The target was a DUF4174 domain-containing protein from Methylophaga aminisulfidivorans. Its binding site combined a helical stretch near the C-terminus with neighboring loops and strands.

Target sequence: MKSALLVSLLFLTPLFLKAEEKLLQSLADLQWKNRIILIQSTKDTISQQQLTTAETAIKDRDIVWFLLENDKLKTNYIGNVADTISNEVHSKLMTNDTSVILIGKDGGIKTLQSQLDLSELFSDIDVMPMRQREMQK

Starting minibinder, 66 residues: MERYFFDSPGPVYLEDNLKIFKQGVEYVKEQGDYEWLEELAEEYKDIPEMKNYVEKAMKELLEELQ

The predicted pose of the binder on its target:
Amino acid sequence: MKSALLVSLLFLTPLFLKAEEKLLQSLADLQWKNRIILIQSTKDTISQQQLTTAETAIKDRDIVWFLLENDKLKTNYIGNVADTISNEVHSKLMTNDTSVILIGKDGGIKTLQSQLDLSELFSDIDVMPMRQREMQK
Amino acid sequence: MERYFFDSPGPVYLEDNLKIFKQGVEYVKEQGDYEWLEELAEEYKDIPEMKNYVEKAMKELLEELQ
Repeated sequence: MKSALLVSLLFLTPLFLKAEEKLLQSLADLQWKNRIILIQSTKDTISQQQLTTAETAIKDRDIVWFLLENDKLKTNYIGNVADTISNEVHSKLMTNDTSVILIGKDGGIKTLQSQLDLSELFSDIDVMPMRQREMQK
Repeated sequence: MERYFFDSPGPVYLEDNLKIFKQGVEYVKEQGDYEWLEELAEEYKDIPEMKNYVEKAMKELLEELQ
């Protein structure tokens, strides 16, 4: 009759939804979805440990972070990241002569820091009108 | 004129940010937040291009909900 065919369609459908393409080709692809923190580790800092420890607060604010450390890019982005993203991150940090950048959901640079201070970045985010609206949920 | 936009921690100049304003209105519409669109239309009622853009988004959202 038809039962095995119907079961096969159901299994394939959910799998295709989970396999949605998530290749990040540019930081601009995150606009109106995520806030972005760019970090270059240029000194004896434990930036990745700070980012991992604050995971819940970071997720609550829709933050995707990118950490450049010894030519290696690390991120909390769920999915694949195009090879050009490392160059884009490096270029933004160099152009602004800084080690940390907060980018808002509108794609604009909001905060520059010489060392990662997540408490300051969270405070800057929490006064944004869109963040205020998000917290009303 | 300076206003606090969507995802900025401080005021921005409207003349330099019209594109971002329109994108933000589209975002609010996509979220279905009619109340926020009403607040934006009131906030920008003295700037016709911005007010009209918000009111257009309000009409579009109502049509989608029908």

All structures and binding outcomes reported here were computed, not measured.

The site offered nonpolar surface at target Trp32 and Val127 through Met130, among charged residues including Arg35, Lys110, Asp124 and Arg133. The starting binder met it with an N-terminal loop and its first two helices. Each candidate carried replacements in the binder and was compared with the current lead, initially the starting design.

## Candidate 1

Asp7Tyr and Ser8Phe altered the N-terminal loop, where Asp7 formed a salt bridge with target Arg35 and a hydrogen bond to the Lys105 backbone, while Ser8 only grazed the site. The candidate was predicted to bind far worse. It could not be placed reliably, plausibly because tyrosine cannot reproduce the interactions of a compact carboxylate.

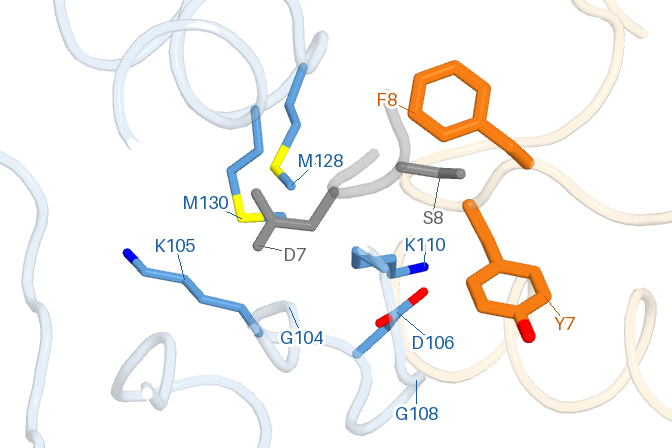
Asp7Tyr and Ser8Phe are overlaid on the earlier pose near target Lys105, Lys110 and Met128, with old side chains gray, new ones orange and target residues blue. Only one of the repeated predictions is pictured each time, with dashes for its possible hydrogen bonds; only those that persist from model to model count as bonds in the text.

## Candidate 2

Phe6Leu replaced a ring lying against target Trp32 and Met130, and Asp7Glu lengthened the partner of target Arg35. The pair was computed to be highly unfavorable, and no dependable pose emerged. Charge was conserved, so side-chain reach, aromatic packing or both probably mattered.

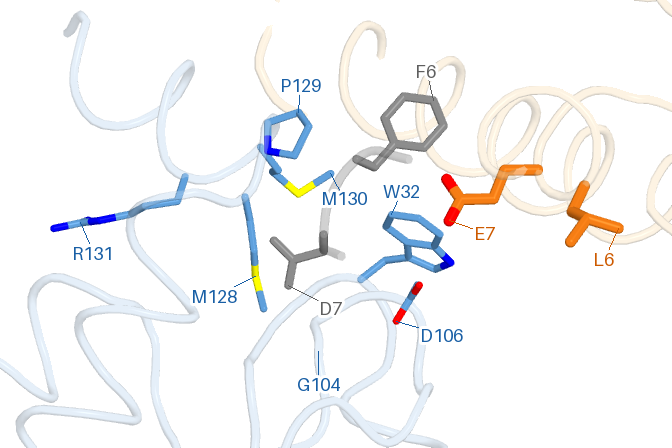
Phe6Leu and Asp7Glu are overlaid on the earlier pose near target Trp32, Met128 and Met130.

## Candidate 3

Tyr13Arg, in the loop, and Glu26Asp, in helix 1, changed residues without persistent target contacts. They were predicted to strengthen binding, and this candidate became the current lead. Neither new residue engaged the target, so the contacts did not explain the gain.

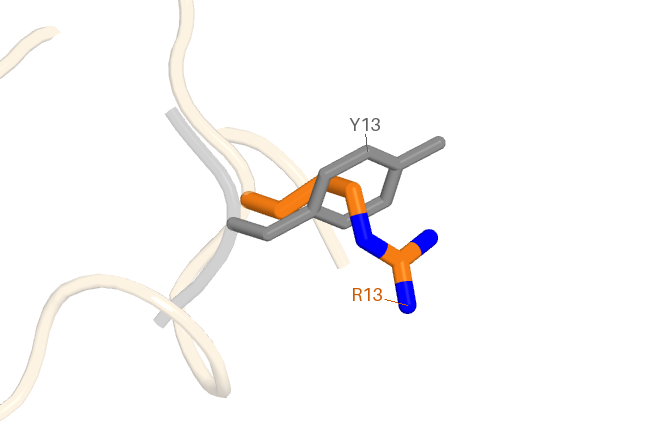
Tyr13Arg is shown with no target residue close enough to draw.

## Candidate 4

Phe5Gly removed a loop side chain that grazed target Pro129, and Pro9Met replaced one resting on target Lys110, Asp124 and Met128. Predicted to bind far better, this candidate became the current lead.

Met9 kept proline's partners and also reached target Val127, suggesting that a flexible nonpolar chain covered this patch better, although Gly5 may have helped by freeing the loop. Binder Asp7 gained contact with target Met130, while binder Ile20 loosened from target Asp106 and binder Asp33 lost a salt bridge to target Lys137.

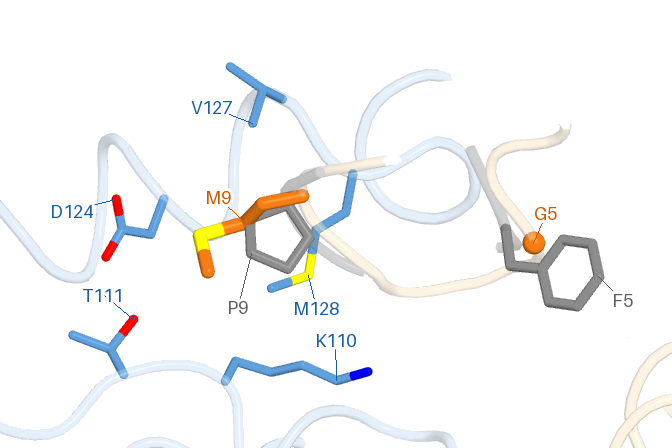
Pro9Met and Phe5Gly are shown with target Lys110, Asp124, Val127 and Met128.

## Candidate 5

Gly5Leu added a side chain beside target Pro129, and Met9Lys put a charge where methionine covered target Val127 and Met128. Together they were predicted to destabilize the complex greatly. Leu5 gained nothing, and Lys9 merely brushed Val127, probably because burying its charge on nonpolar surface near target Lys110 was costly.

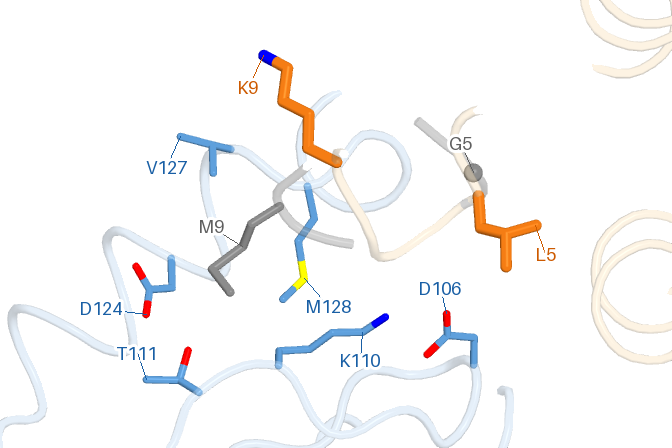
Met9Lys and Gly5Leu are shown with target Lys110, Val127 and Met128.

## Candidate 6

Tyr27His changed a helix 1 ring touching target Trp32 and Met130, and Asp33Gly replaced a loop residue salt-bridged to target Arg133. Predicted binding was essentially unchanged, and the current lead was kept. His27 preserved the ring contacts, while Gly33 lost touch with the target. That bridge seemed dispensable, perhaps because binder Glu39 also paired with Arg133.

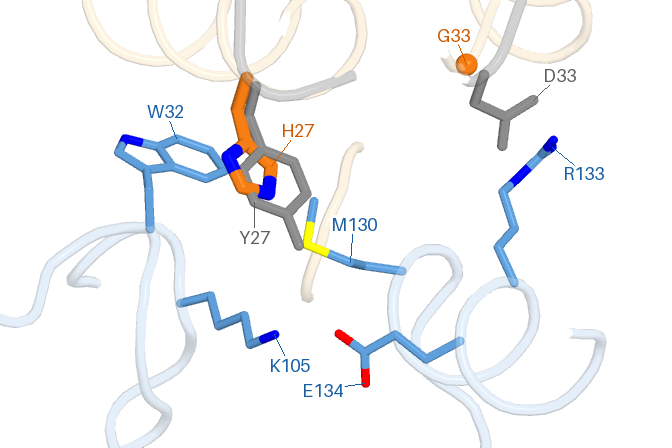
Tyr27His and Asp33Gly are shown with target Trp32, Met130 and Arg133.

## Candidate 7

Met9Lys, at the contact with target Val127 and Met128, was combined with Glu43Asp, at a helix 2 position outside the interface. By the model, this candidate was far less likely to bind. Its placement was uncertain, and losing methionine's nonpolar contacts was the likelier cause.

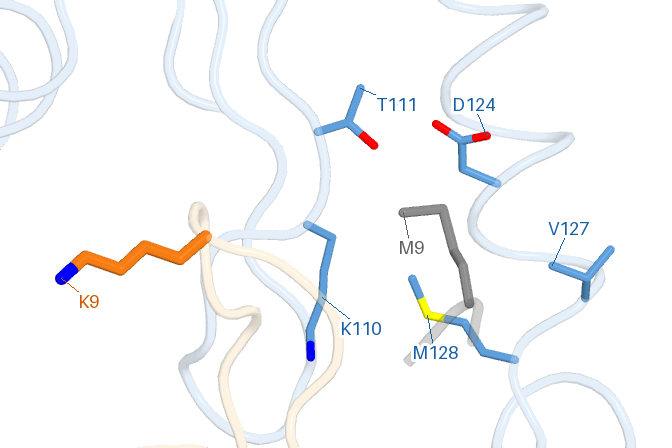
Met9Lys is overlaid on the earlier pose near target Asp124, Val127 and Met128.

## Candidate 8

Ile20Val shortened a helix 1 residue lightly touching target Gln31, Trp32 and Asp106, and Glu39Phe removed a helix 2 salt bridge to target Arg133. The replacements were predicted to weaken binding. Val20 settled against Trp32, but Phe39 found no lasting partner. Binder Glu35 paired with Arg133 instead, apparently without making up the loss.

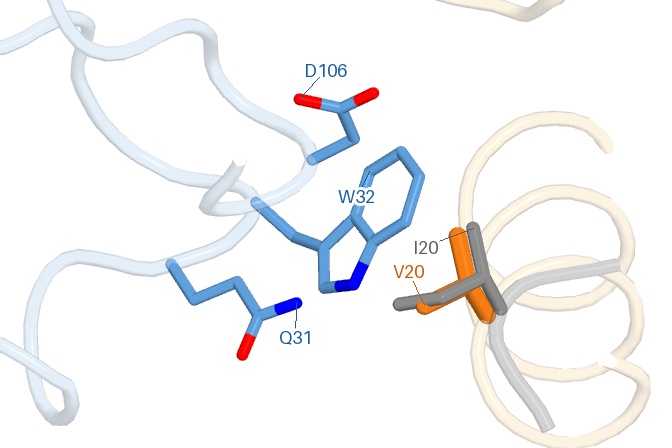
Ile20Val is shown with target Gln31, Trp32 and Asp106.

## Candidate 9

Tyr27Arg replaced the ring against target Trp32 and Met130, and Glu39Pro replaced an acid paired with target Arg133. The result was computed to be strongly unfavorable, with no reliable binding geometry. Beyond the loss of the ring and the acid, proline may have disrupted helix 2, since it lacks a backbone amide hydrogen.

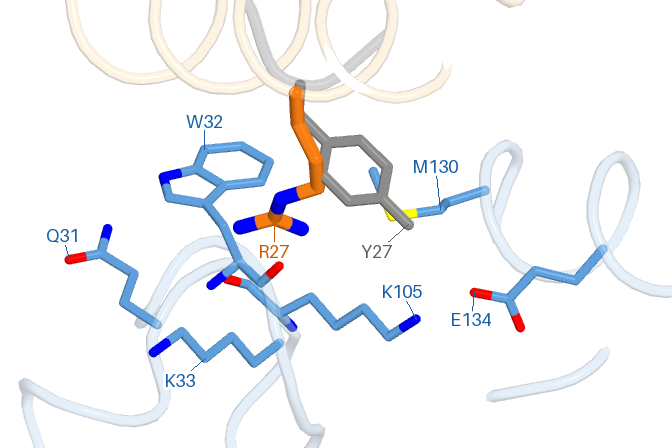
Tyr27Arg is overlaid on the earlier pose near target Trp32 and Met130.

## Candidate 10

Ser8Trp enlarged a loop residue that, in the current lead, hydrogen-bonded to target Lys110, and Met9Glu made the contact with target Val127 and Met128 acidic. This candidate was predicted to bind much worse.

The binder shifted. Trp8 took over Phe6's contacts with target Trp32 and Met130, and Glu9 took over Asp7's salt bridge to target Arg35. The new aromatic and acidic pair seemed to mimic the original, pulling the loop out of register at the expense of the contacts methionine had supplied.

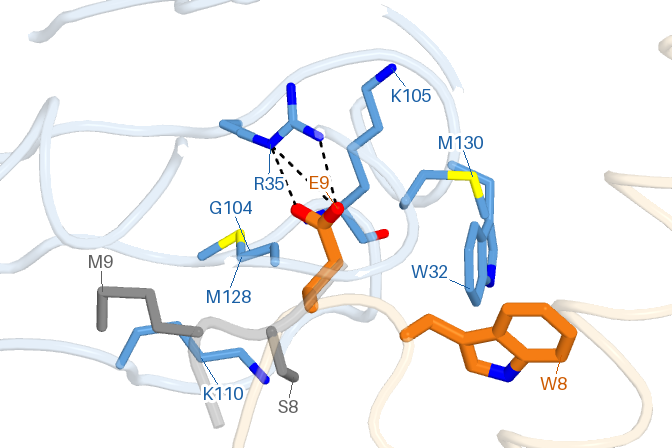
Ser8Trp and Met9Glu are shown near target Trp32, Arg35 and Met130, with the old binder overlaid on the new pose.

## Candidate 11

Pro11Lys, in the loop, and Met58Ile, in helix 3, affected residues with no sustained target contact. They were predicted to weaken binding severely, and the complex was not modelled with confidence. The contacts offered no explanation, though loop rigidity or the binder's own fold may have suffered.

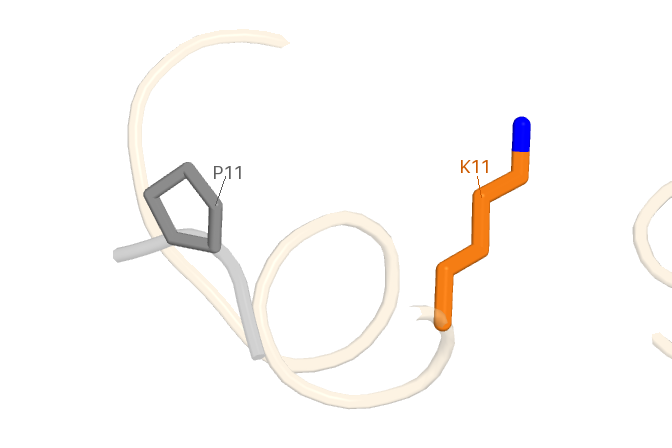
Pro11Lys is overlaid on the earlier pose, with no target residue near enough to draw.

## Candidate 12

Gln23Asp changed a helix 1 residue hydrogen-bonded to target Gln31 and Trp32, and Trp36Tyr shrank a helix 2 side chain spanning target Pro129, Met130 and Arg133. The pair was predicted to destabilize the complex substantially. Asp23 still touched Trp32 but lost the hydrogen bonds, and Tyr36 retained only Arg133. Both were probably too small to reach all their former partners.

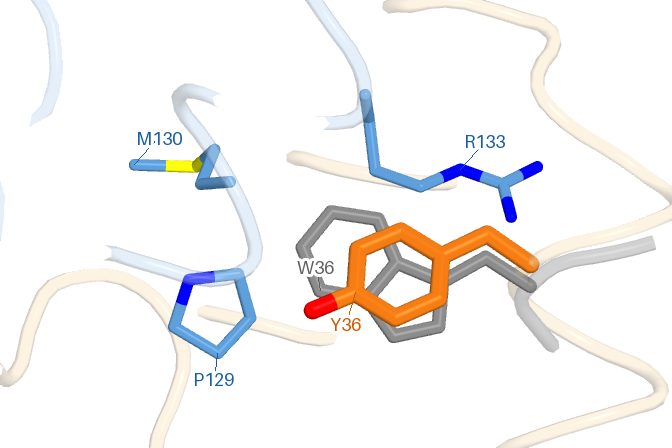
Trp36Tyr is shown with target Pro129, Met130 and Arg133.

## Candidate 13

Arg3His, near the N-terminus, and Lys29Arg, in helix 1, changed residues outside the interface. The effect was computed to be roughly neutral, and the current lead stayed. Neither new residue engaged the target. Binder Tyr4 gained contact with target Pro129, and binder Gln31 hydrogen-bonded to target Lys137, without evident benefit.

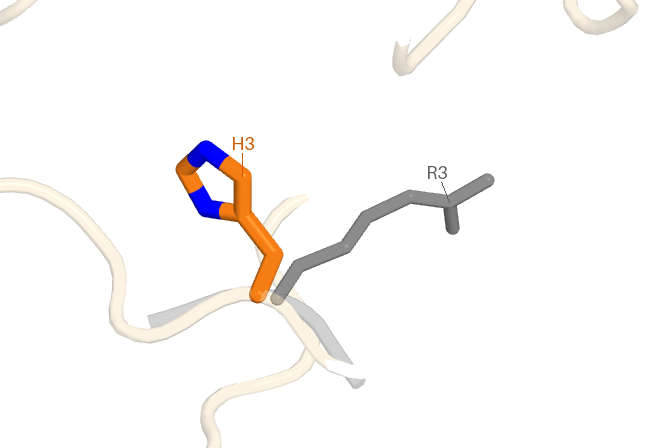
Arg3His is shown with no target residue within drawing range.

## Candidate 14

Met9Lys, at the residue covering target Val127 and Met128, was paired with Asp16Asn, at a loop position free of regular target contact. The candidate was predicted to bind far worse. It docked differently, with Lys9 skimming target Ser119 and Glu120 and Asn16 hydrogen-bonding to target Thr111 and Asp124. These polar contacts apparently could not substitute for the earlier fit.

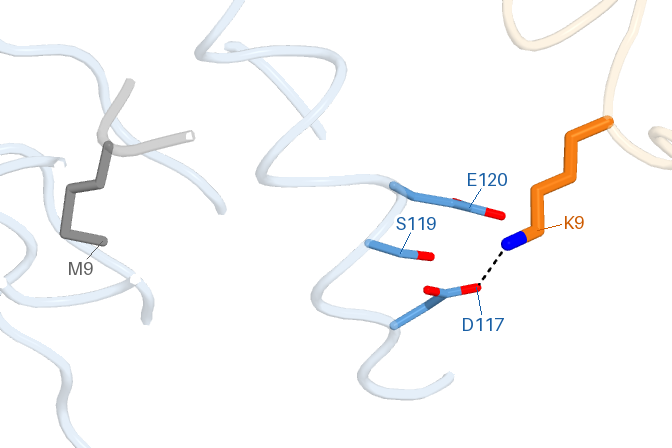
Met9Lys is shown near target Asp117, Ser119 and Glu120, with the old binder overlaid on the new pose.

## Candidate 15

Phe6Val and Gln23Lys both changed neighbors of target Trp32. Phe6 also shared a backbone hydrogen bond with target Met130, and Gln23 hydrogen-bonded to target Gln31 and Trp32. The model found binding much less likely and gave no trustworthy pose. Valine may have been too small to cover Trp32, and lysine lacks glutamine's ability to both donate and accept side-chain hydrogen bonds.

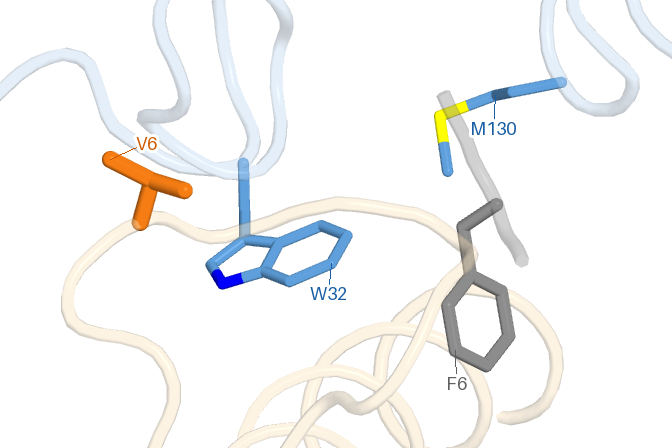
Phe6Val is overlaid on the earlier pose near target Trp32 and Met130.

## Candidate 16

Ser8Met replaced a hydrogen-bond partner of target Lys110, and Trp36Asp replaced the indole covering target Pro129, Met130 and Arg133. The combination was computed to be very unfavorable, and its pose remained unresolved. Although aspartate could in principle pair with Arg133, it probably left the adjacent nonpolar surface uncovered.

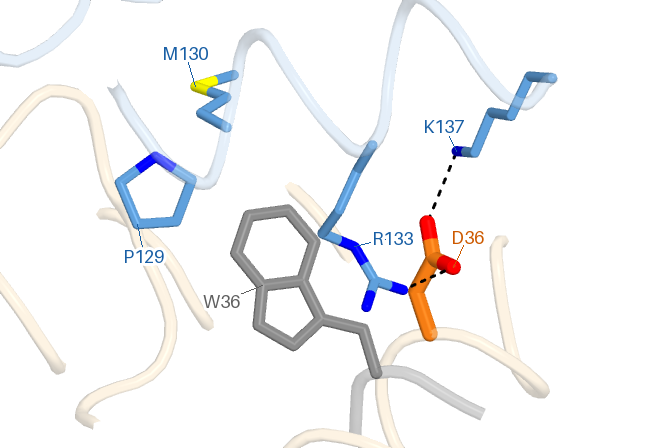
Trp36Asp is shown with target Pro129, Met130, Arg133 and Lys137.

## Candidate 17

Met9Trp enlarged the residue touching target Lys110, Asp124, Val127 and Met128, while Trp36Tyr reduced the one over target Pro129, Met130 and Arg133. Binding was predicted to weaken sharply. Trp9 lost Lys110 but kept its other partners, and Tyr36 again reached only Arg133. The parallel with candidate 12 implicated the smaller ring, although neither replacement was tested alone.

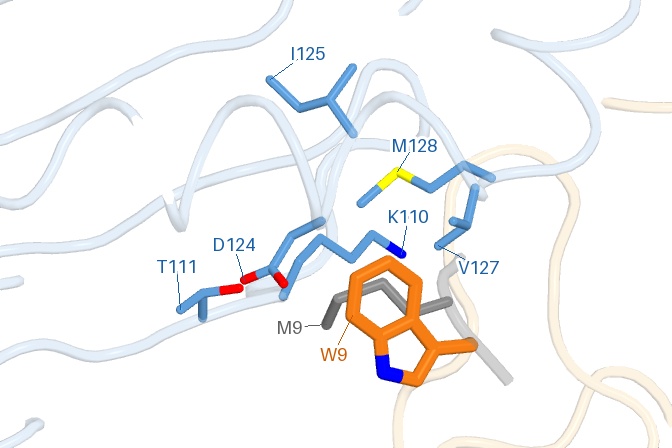
Met9Trp is shown with target Lys110, Asp124, Val127 and Met128.

## Candidate 18

Asp7Met removed the carboxylate paired with target Arg35, and Met9Phe placed a rigid ring at the contact with target Val127 and Met128. This candidate was predicted to bind far worse. No dependable arrangement was found, consistent with a need for aspartate at binder position 7, though Phe9 may also have fitted poorly.

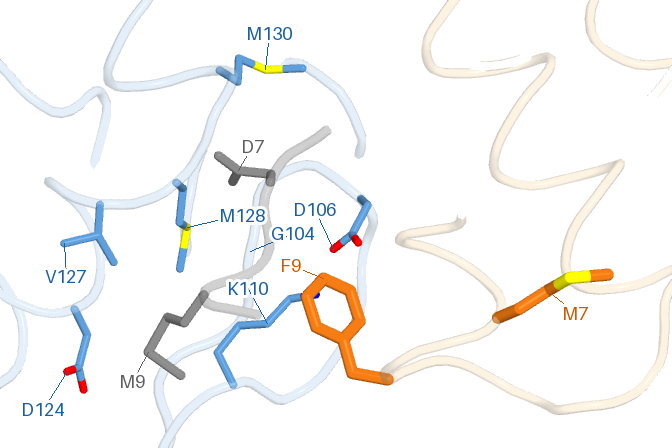
Asp7Met and Met9Phe are overlaid on the earlier pose near target Lys110, Val127, Met128 and Met130.

## Final design and target preferences

Candidate 4 was the best design overall and was predicted to bind far better than the start, with a confidently modelled interface. It carried Phe5Gly, Pro9Met, Tyr13Arg and Glu26Asp.

Final sequence: MERYGFDSMGPVRLEDNLKIFKQGVDYVKEQGDYEWLEELAEEYKDIPEMKNYVEKAMKELLEELQ

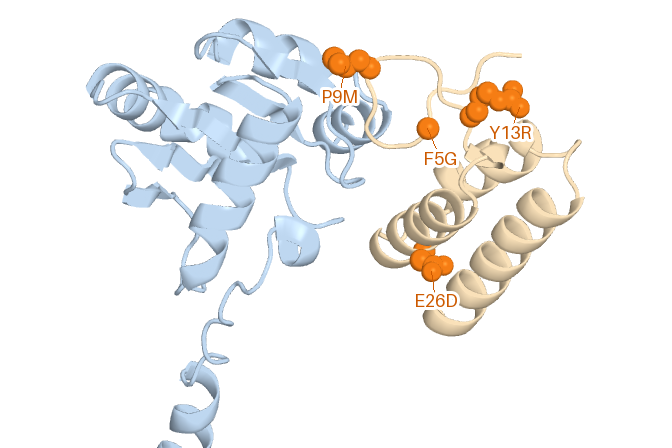
The final complex is shown with the target pale blue, the binder pale orange and side chains that differ from the start as orange spheres.

Because replacements came in pairs, preferences at single positions remained inferences. In the binder's loop, the predictions favored aromatic Phe6 against target Trp32, short acidic Asp7 at target Arg35 and the Lys105 backbone, small polar Ser8 beside target Lys110, and flexible nonpolar Met9 over target Val127 and Met128.

On the binder's helices, they favored the Gln23 amide at target Gln31 and Trp32, a tyrosine or histidine ring at position 27 against target Trp32 and Met130, the broad Trp36 indole across target Pro129, Met130 and Arg133, and acidic Glu39 beside that arginine. The salt bridge from binder Asp33 appeared optional.

The predictions argued against replacing binder Asp7, even with glutamate, placing a charge or an aromatic ring at position 9, enlarging position 8, shrinking positions 6 or 36, and putting proline in helix 2. They also favored retaining binder Pro11 and Met58, although neither lay in the interface.